How can a few protein loops grip a surface that is partly oily and partly charged? The site considered here, on a bacterial thiamine phosphate synthase/TenI domain-containing protein, combines prolines and tryptophans with arginines and an aspartate. Covering nonpolar groups releases water favorably, but covering a charge is costly unless the binder supplies a partner for it. The binder is a nanobody, numbered sequentially along its chain rather than by an antibody scheme. All structures and binding outcomes described here are computed predictions, not laboratory measurements.

Target sequence: MARCYSVFVPNRHPPLPQIWLITDARNDTALERSLARLPRGSGLIYRHYHLPPVERRARFDELARIARRFGHSAILSGTTRQARAWNADGAYGAAEKLAPGPATWRLVTVHSLRELARAHRARADAVMLSPVFPTRSHPGGATLGPLRFHLLAARSAVPVIALGGMTRHRARHLPTQNWAAIQAFAS

Starting nanobody: EVQLVESGGGLVQPGGSLRLSCAASGFTISDYFMSWVRQAPGKGLEWIGKIRFGGSADYNPSLKSLVTISRDNSKNTLYLQMNSLRAEDTATYYCATHSFLLGGLEGLAYWGQGTTVTVSS

In the starting complex, S30 and D31 of the binder's CDR1 loop meet target R84 through a backbone hydrogen bond and a salt bridge, respectively, and CDR2 and CDR3 also reach the target. Each variant is built from, and compared with, the best design so far, called the current lead.

Variant 1 changes F to V at position 53 in CDR2 and A to G at position 109 in CDR3. Binder F53 rests against target R84 and T104, while A109 has no steady contact. The result is a predicted loss, and the starting design remains the current lead. The variant cannot be placed on the target with confidence. Valine may be too short to replace the ring, although added flexibility from glycine could also contribute.

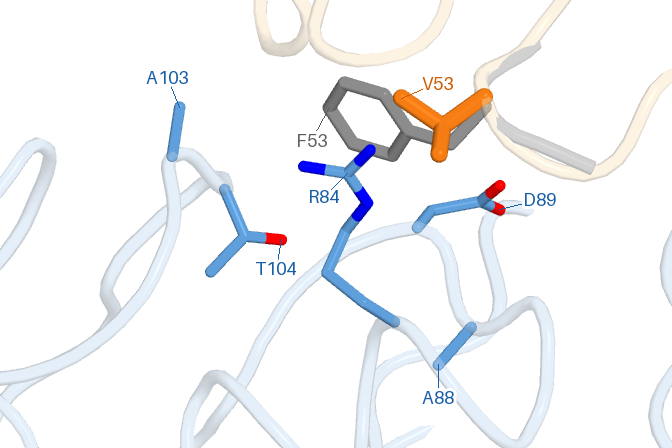
F to V at position 53 is overlaid on the earlier pose near target R84 and T104, with the old side chain gray, the new one orange and target residues blue. Only one of the repeated predictions is pictured each time, with dashes for its possible hydrogen bonds; only those that persist from model to model count as bonds in the text.

Variant 2 makes two CDR3 substitutions, F to G at position 100 and E to G at position 106. Binder F100 lies against target P14 and P15, and E106 against target N11 and P15. A large predicted gain follows, and this variant becomes the current lead. The glycines only graze the target, G100 at P14 and G106 at N11 and P15, so new contacts at these positions do not explain the gain. Removing bulk may let the loop settle more comfortably, but neither substitution is tested alone.

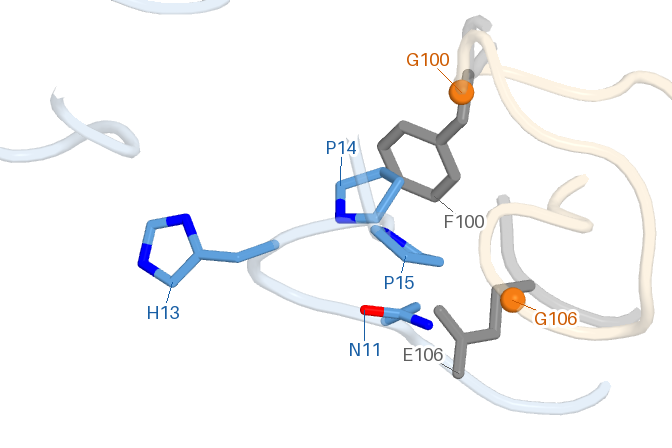
F to G at position 100 and E to G at position 106 are shown with target N11, H13, P14 and P15.

Variant 3 changes G to S at position 106 and Y to N at position 110, both in CDR3. In the current lead, G106 brushes target N11 and P15, and Y110 has no consistent partner. Predicted binding is essentially unchanged, and neither substitution is kept. Binder S106 hydrogen bonds to target N11 and leans on P15, while N110 remains unengaged. An exposed hydrogen bond often earns little because it replaces one to water, which may be the case here.

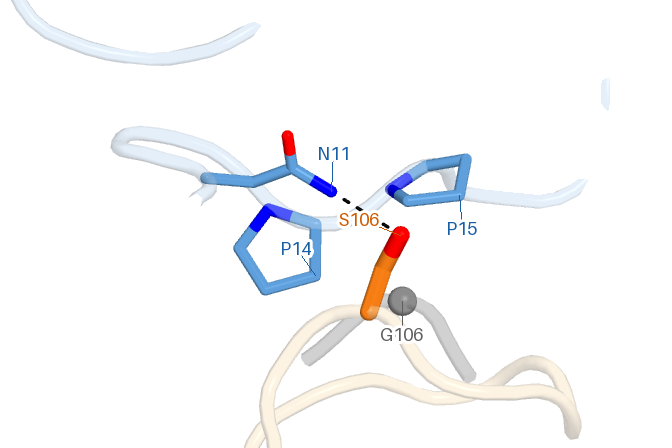
G to S at position 106 is shown beside target N11, P14 and P15.

Variant 4 alters CDR3 with L to P at position 101 and A to V at position 109. Binder L101 nestles among target P17, W20, S73, I75 and W105, whereas A109 just reaches target V7 and F8. This pair brings a large predicted loss. P101 makes a backbone hydrogen bond to target S73 but packs against only S73 and W105, and V109 makes a backbone hydrogen bond to target S6. The binder shifts, and its L102 leaves target P15. The new bonds probably cannot repay the lost cover of a largely hydrophobic pocket.

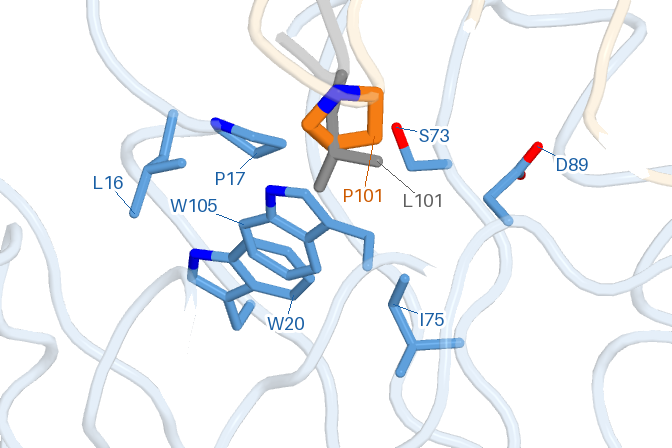
L to P at position 101 is shown among target P17, W20, S73, I75 and W105.

Variant 5 introduces R to Y at position 52 in CDR2 and A to Y at position 109. Binder R52 forms a salt bridge with target D89 and lies against target R68 despite their like charges; A109 skims target V7 and F8. The predicted loss is large, and no reliable binding arrangement emerges. Tyrosine would remove the repulsion from R68 but also the charge pairing with D89, which may matter more. Bulk at position 109 is another possible cause.

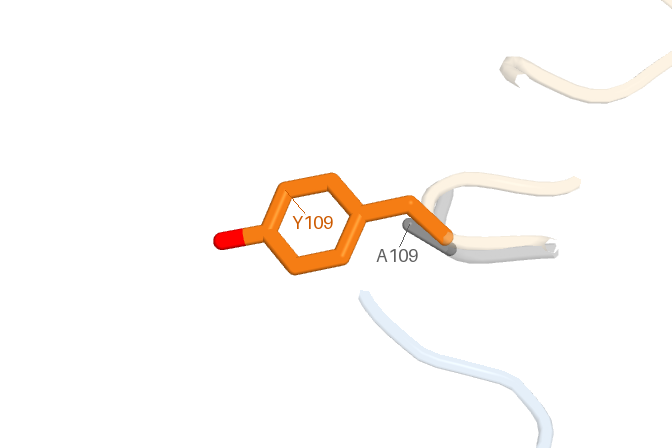
A to Y at position 109 is overlaid on the earlier pose, with no target residue near enough to be drawn.

Variant 6 combines G to T at position 54 in CDR2 with Y to K at position 110. Binder G54 lightly touches target N87, and Y110 makes no lasting contact. Together they give a large predicted loss, with the binder's placement left uncertain. The sparse contacts do not account for this. Threonine might strain a turn suited to glycine, or lysine might be unwelcome near an arginine-bearing surface.

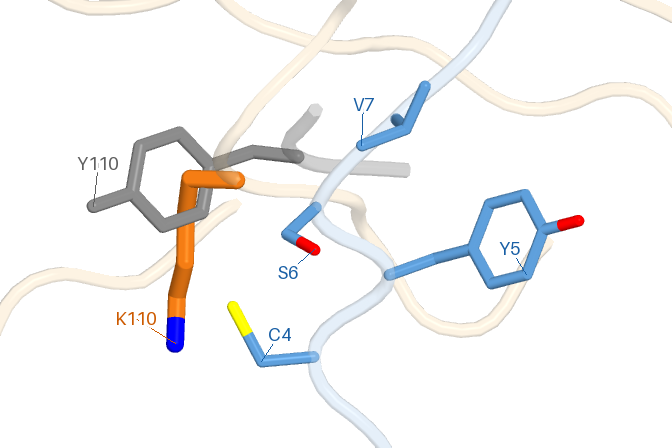
Y to K at position 110 is shown with target C4, Y5, S6 and V7.

Variant 7 changes Y to F at position 32 in CDR1 and G to N at position 103 in CDR3. Neither original residue holds steadily to the target. The outcome is a predicted gain, and both substitutions pass into the current lead. Binder F32 now packs against target Y5, V7 and F8, while N103 finds no regular partner. Losing the hydroxyl plausibly suits the ring to this nonpolar patch, though an effect of N103 on loop shape cannot be excluded.

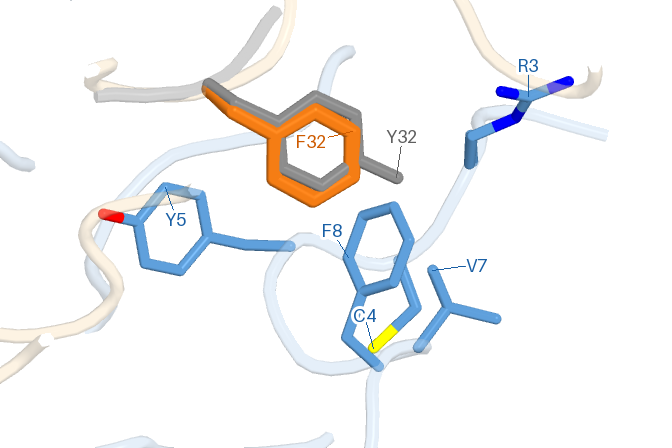
Y to F at position 32 is shown near target Y5, V7 and F8.

Variant 8 substitutes neighbors in CDR3, S to L at position 99 and G to F at position 100. Both original residues make glancing contact with target Y5 and P14, and S99 also with target W105. A large loss is predicted, and the complex has no dependable structure. Crowding is a reasonable inference, consistent with variant 2, where removing the same phenylalanine accompanies a gain. Both comparisons, however, include a second substitution.

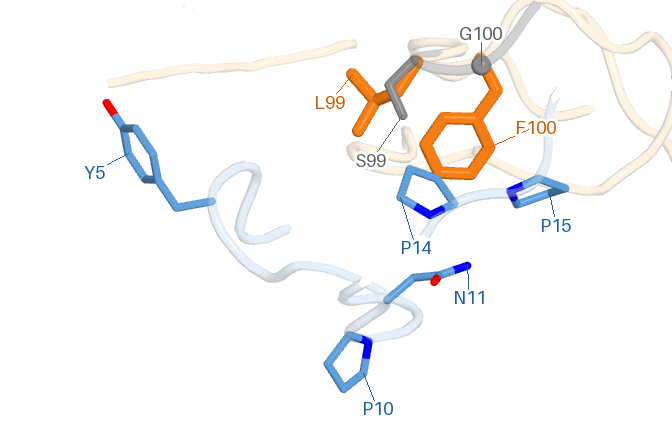
S to L at position 99 and G to F at position 100 are shown with target Y5, P10, N11, P14 and P15.

Variant 9 pairs I to F at position 29 in CDR1 with G to E at position 106. Binder I29 has no stable target contact, and G106 only brushes target P15. This combination yields a predicted gain and becomes the current lead. The binder shifts, and E106, the residue found in the starting design, rests on target P15, while F29 remains without a steady partner. The glutamate's methylene groups may cover the proline usefully, or F29 may adjust CDR1 from within. Evidently a favorable prediction does not require glycine at 106.

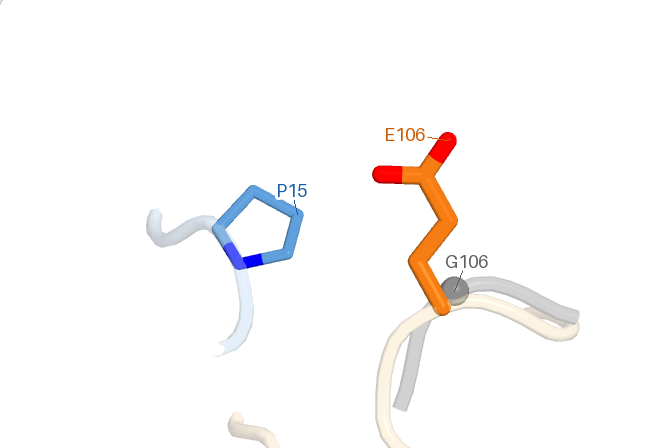
G to E at position 106 is shown next to target P15.

Variant 10 carries L to F at position 101 and E to I at position 106. Binder L101 occupies its pocket, with a backbone hydrogen bond to target S73, and E106 contacts target P15. The variant shows a predicted loss. F101 keeps the pocket contacts and reaches target D89 but lacks the hydrogen bond, while I106 still meets P15. Elsewhere, binder K50 gains a salt bridge to D89, and binder L102 loses target G41. The ring may seat less well than leucine, although the removal of glutamate could also matter.

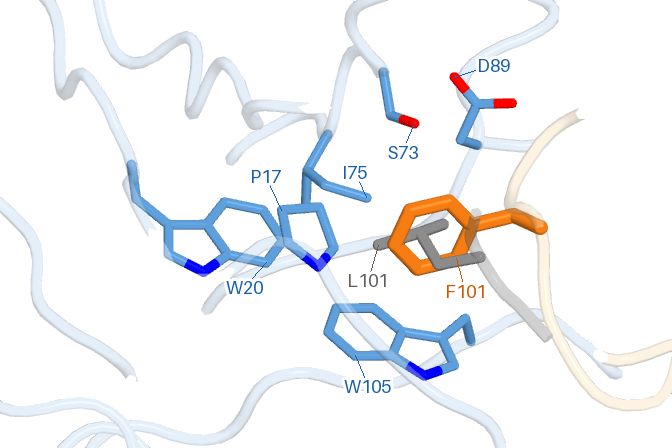
L to F at position 101 is shown among target P17, W20, S73, I75, D89 and W105.

Variant 11 changes F to Q at position 53 and L to V at position 102 in CDR3. Binder F53 covers target R84 and T104, and L102 lies along target P15, L16, P17 and G41. Here the prediction is a large loss. Q53 holds no steady contact, and V102 retains the target's P15 to P17 stretch but falls short of G41. Binder R52 adds packing against target D89. Both substitutions shrink the nonpolar surface on offer, and either could be responsible.

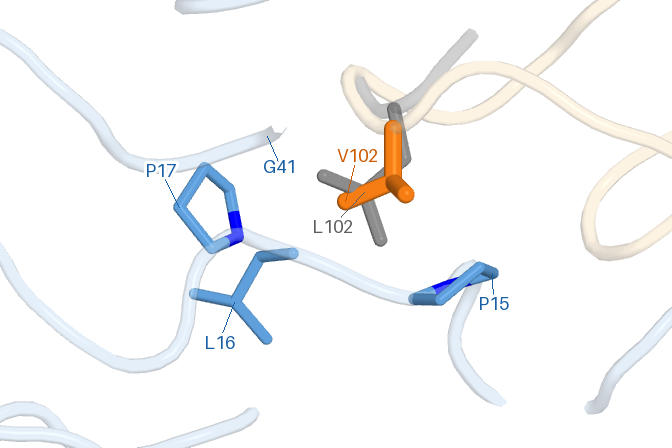
L to V at position 102 is shown against target P15, L16, P17 and G41.

Variant 12 has F to Y at position 53 and A to M at position 109. Before the change, F53 contacts target R84 and T104, and A109 grazes target V7. A predicted loss leaves the current lead in place. Y53 stays on target R84 but gives up T104, and M109 merely skims target S6 and V7. The added hydroxyl may disturb the ring's seating, while methionine appears to gain little from its length.

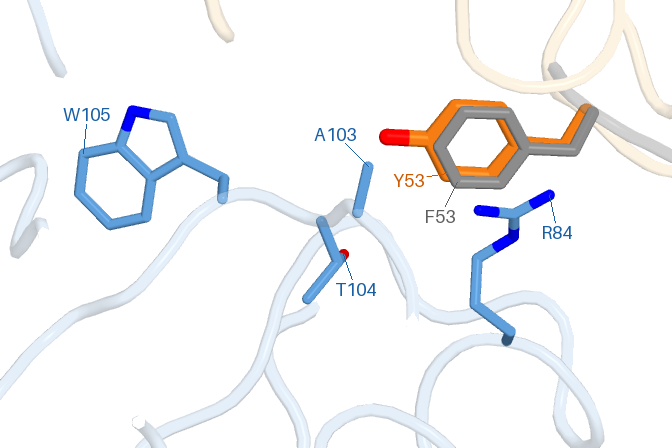
F to Y at position 53 is shown with target R84, A103, T104 and W105.

Variant 13 makes the substitutions L to G at position 102 and A to G at position 109. Binder L102 spans target P15, L16, P17 and G41, while A109 scarcely meets target V7. The pair produces a large predicted loss. Neither glycine keeps a steady contact, the binder moves, and its R52 packs against target D89. Loss of the leucine's hydrophobic cover is the likeliest explanation, possibly compounded by a more flexible loop.

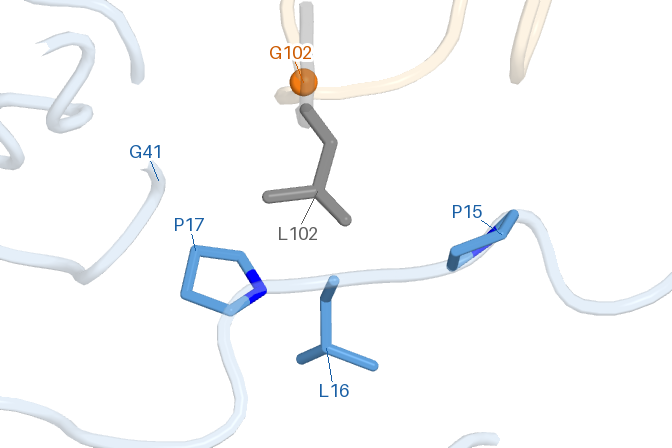
L to G at position 102 is shown beside target P15, L16, P17 and G41.

Variant 14 joins F to Y at position 53 with L to G at position 101. Binder F53 sits on target R84 and T104, and L101 fills the pocket around target W20, I75 and W105. The loss in predicted binding is large. In a shifted pose, Y53 meets target R84 and N87, and G101 forms a backbone-to-backbone hydrogen bond with target D89. Binder K50, R52 and L102 gain contacts with target D89, N87 and W105, respectively. However, binder S30 loses its hydrogen bond to target R84, D31 leaves target A103, and L102 leaves target P15. The loss exceeds that of variant 12, which shares Y53, suggesting that emptying the pocket is costly.

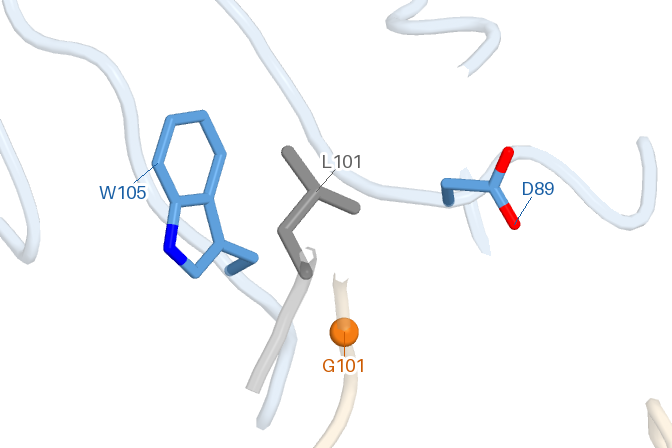
L to G at position 101 is shown near target D89 and W105, with the earlier binder overlaid on the new pose.

Variant 15 changes R to F at position 52 and F to Y at position 53. Binder R52 pairs with target D89 alongside R68, and F53 packs against target R84 and T104. The outcome is a large predicted loss, with no trustworthy placement of the binder. As in variant 5, an aromatic ring cannot supply the salt bridge, which is a plausible cause, though Y53 may share the responsibility.

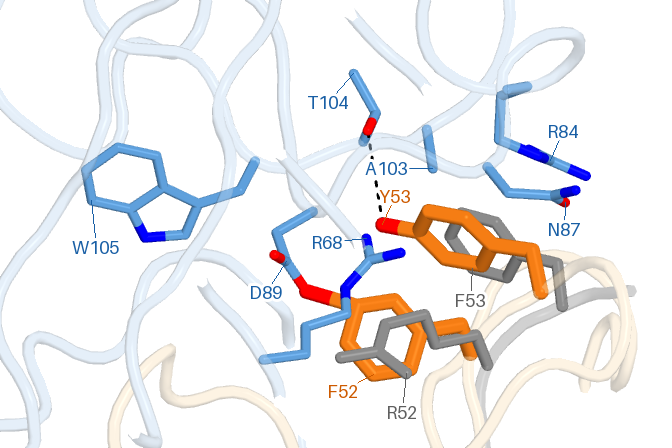
R to F at position 52 and F to Y at position 53 are overlaid on the earlier pose near target R68, R84, D89 and T104.

The best design overall is variant 9, with a large predicted gain over the start and a confidently modelled interface. It carries I to F at position 29, Y to F at position 32, F to G at position 100 and G to N at position 103, with position 106 back at its original glutamate.

Final nanobody: EVQLVESGGGLVQPGGSLRLSCAASGFTFSDFFMSWVRQAPGKGLEWIGKIRFGGSADYNPSLKSLVTISRDNSKNTLYLQMNSLRAEDTATYYCATHSGLLNGLEGLAYWGQGTTVTVSS

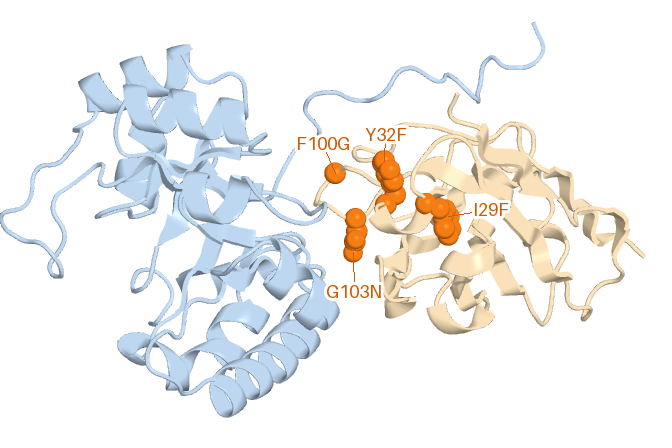
The final complex is shown with the target pale blue, the binder pale orange and the side chains that differ from the start as orange spheres.

For this target, the predictions favor two leucines in CDR3. Binder L101 fills the pocket of target P17, W20, S73, I75 and W105 and bonds through its backbone to S73, while L102 covers target P15, L16, P17 and G41. In CDR2, they favor arginine at 52 to pair with target D89 and phenylalanine at 53 to lie on target R84 and T104. Binder S30 and D31 supply polar partners for R84, although neither is varied. Glutamate at 106 rests on target P15, but that position appears more tolerant.

Around these contacts, the predictions favor small residues at 99 and 100. F29, F32 and N103 accompany gains without being among the final design's main contacts, so their roles are uncertain. Because the substitutions come in pairs, the cautions are also inferences: avoid bulk at 99 and 100, an aromatic in place of R52, smaller or more polar residues at 53, a shorter side chain at 102, and glycine, proline or phenylalanine at 101.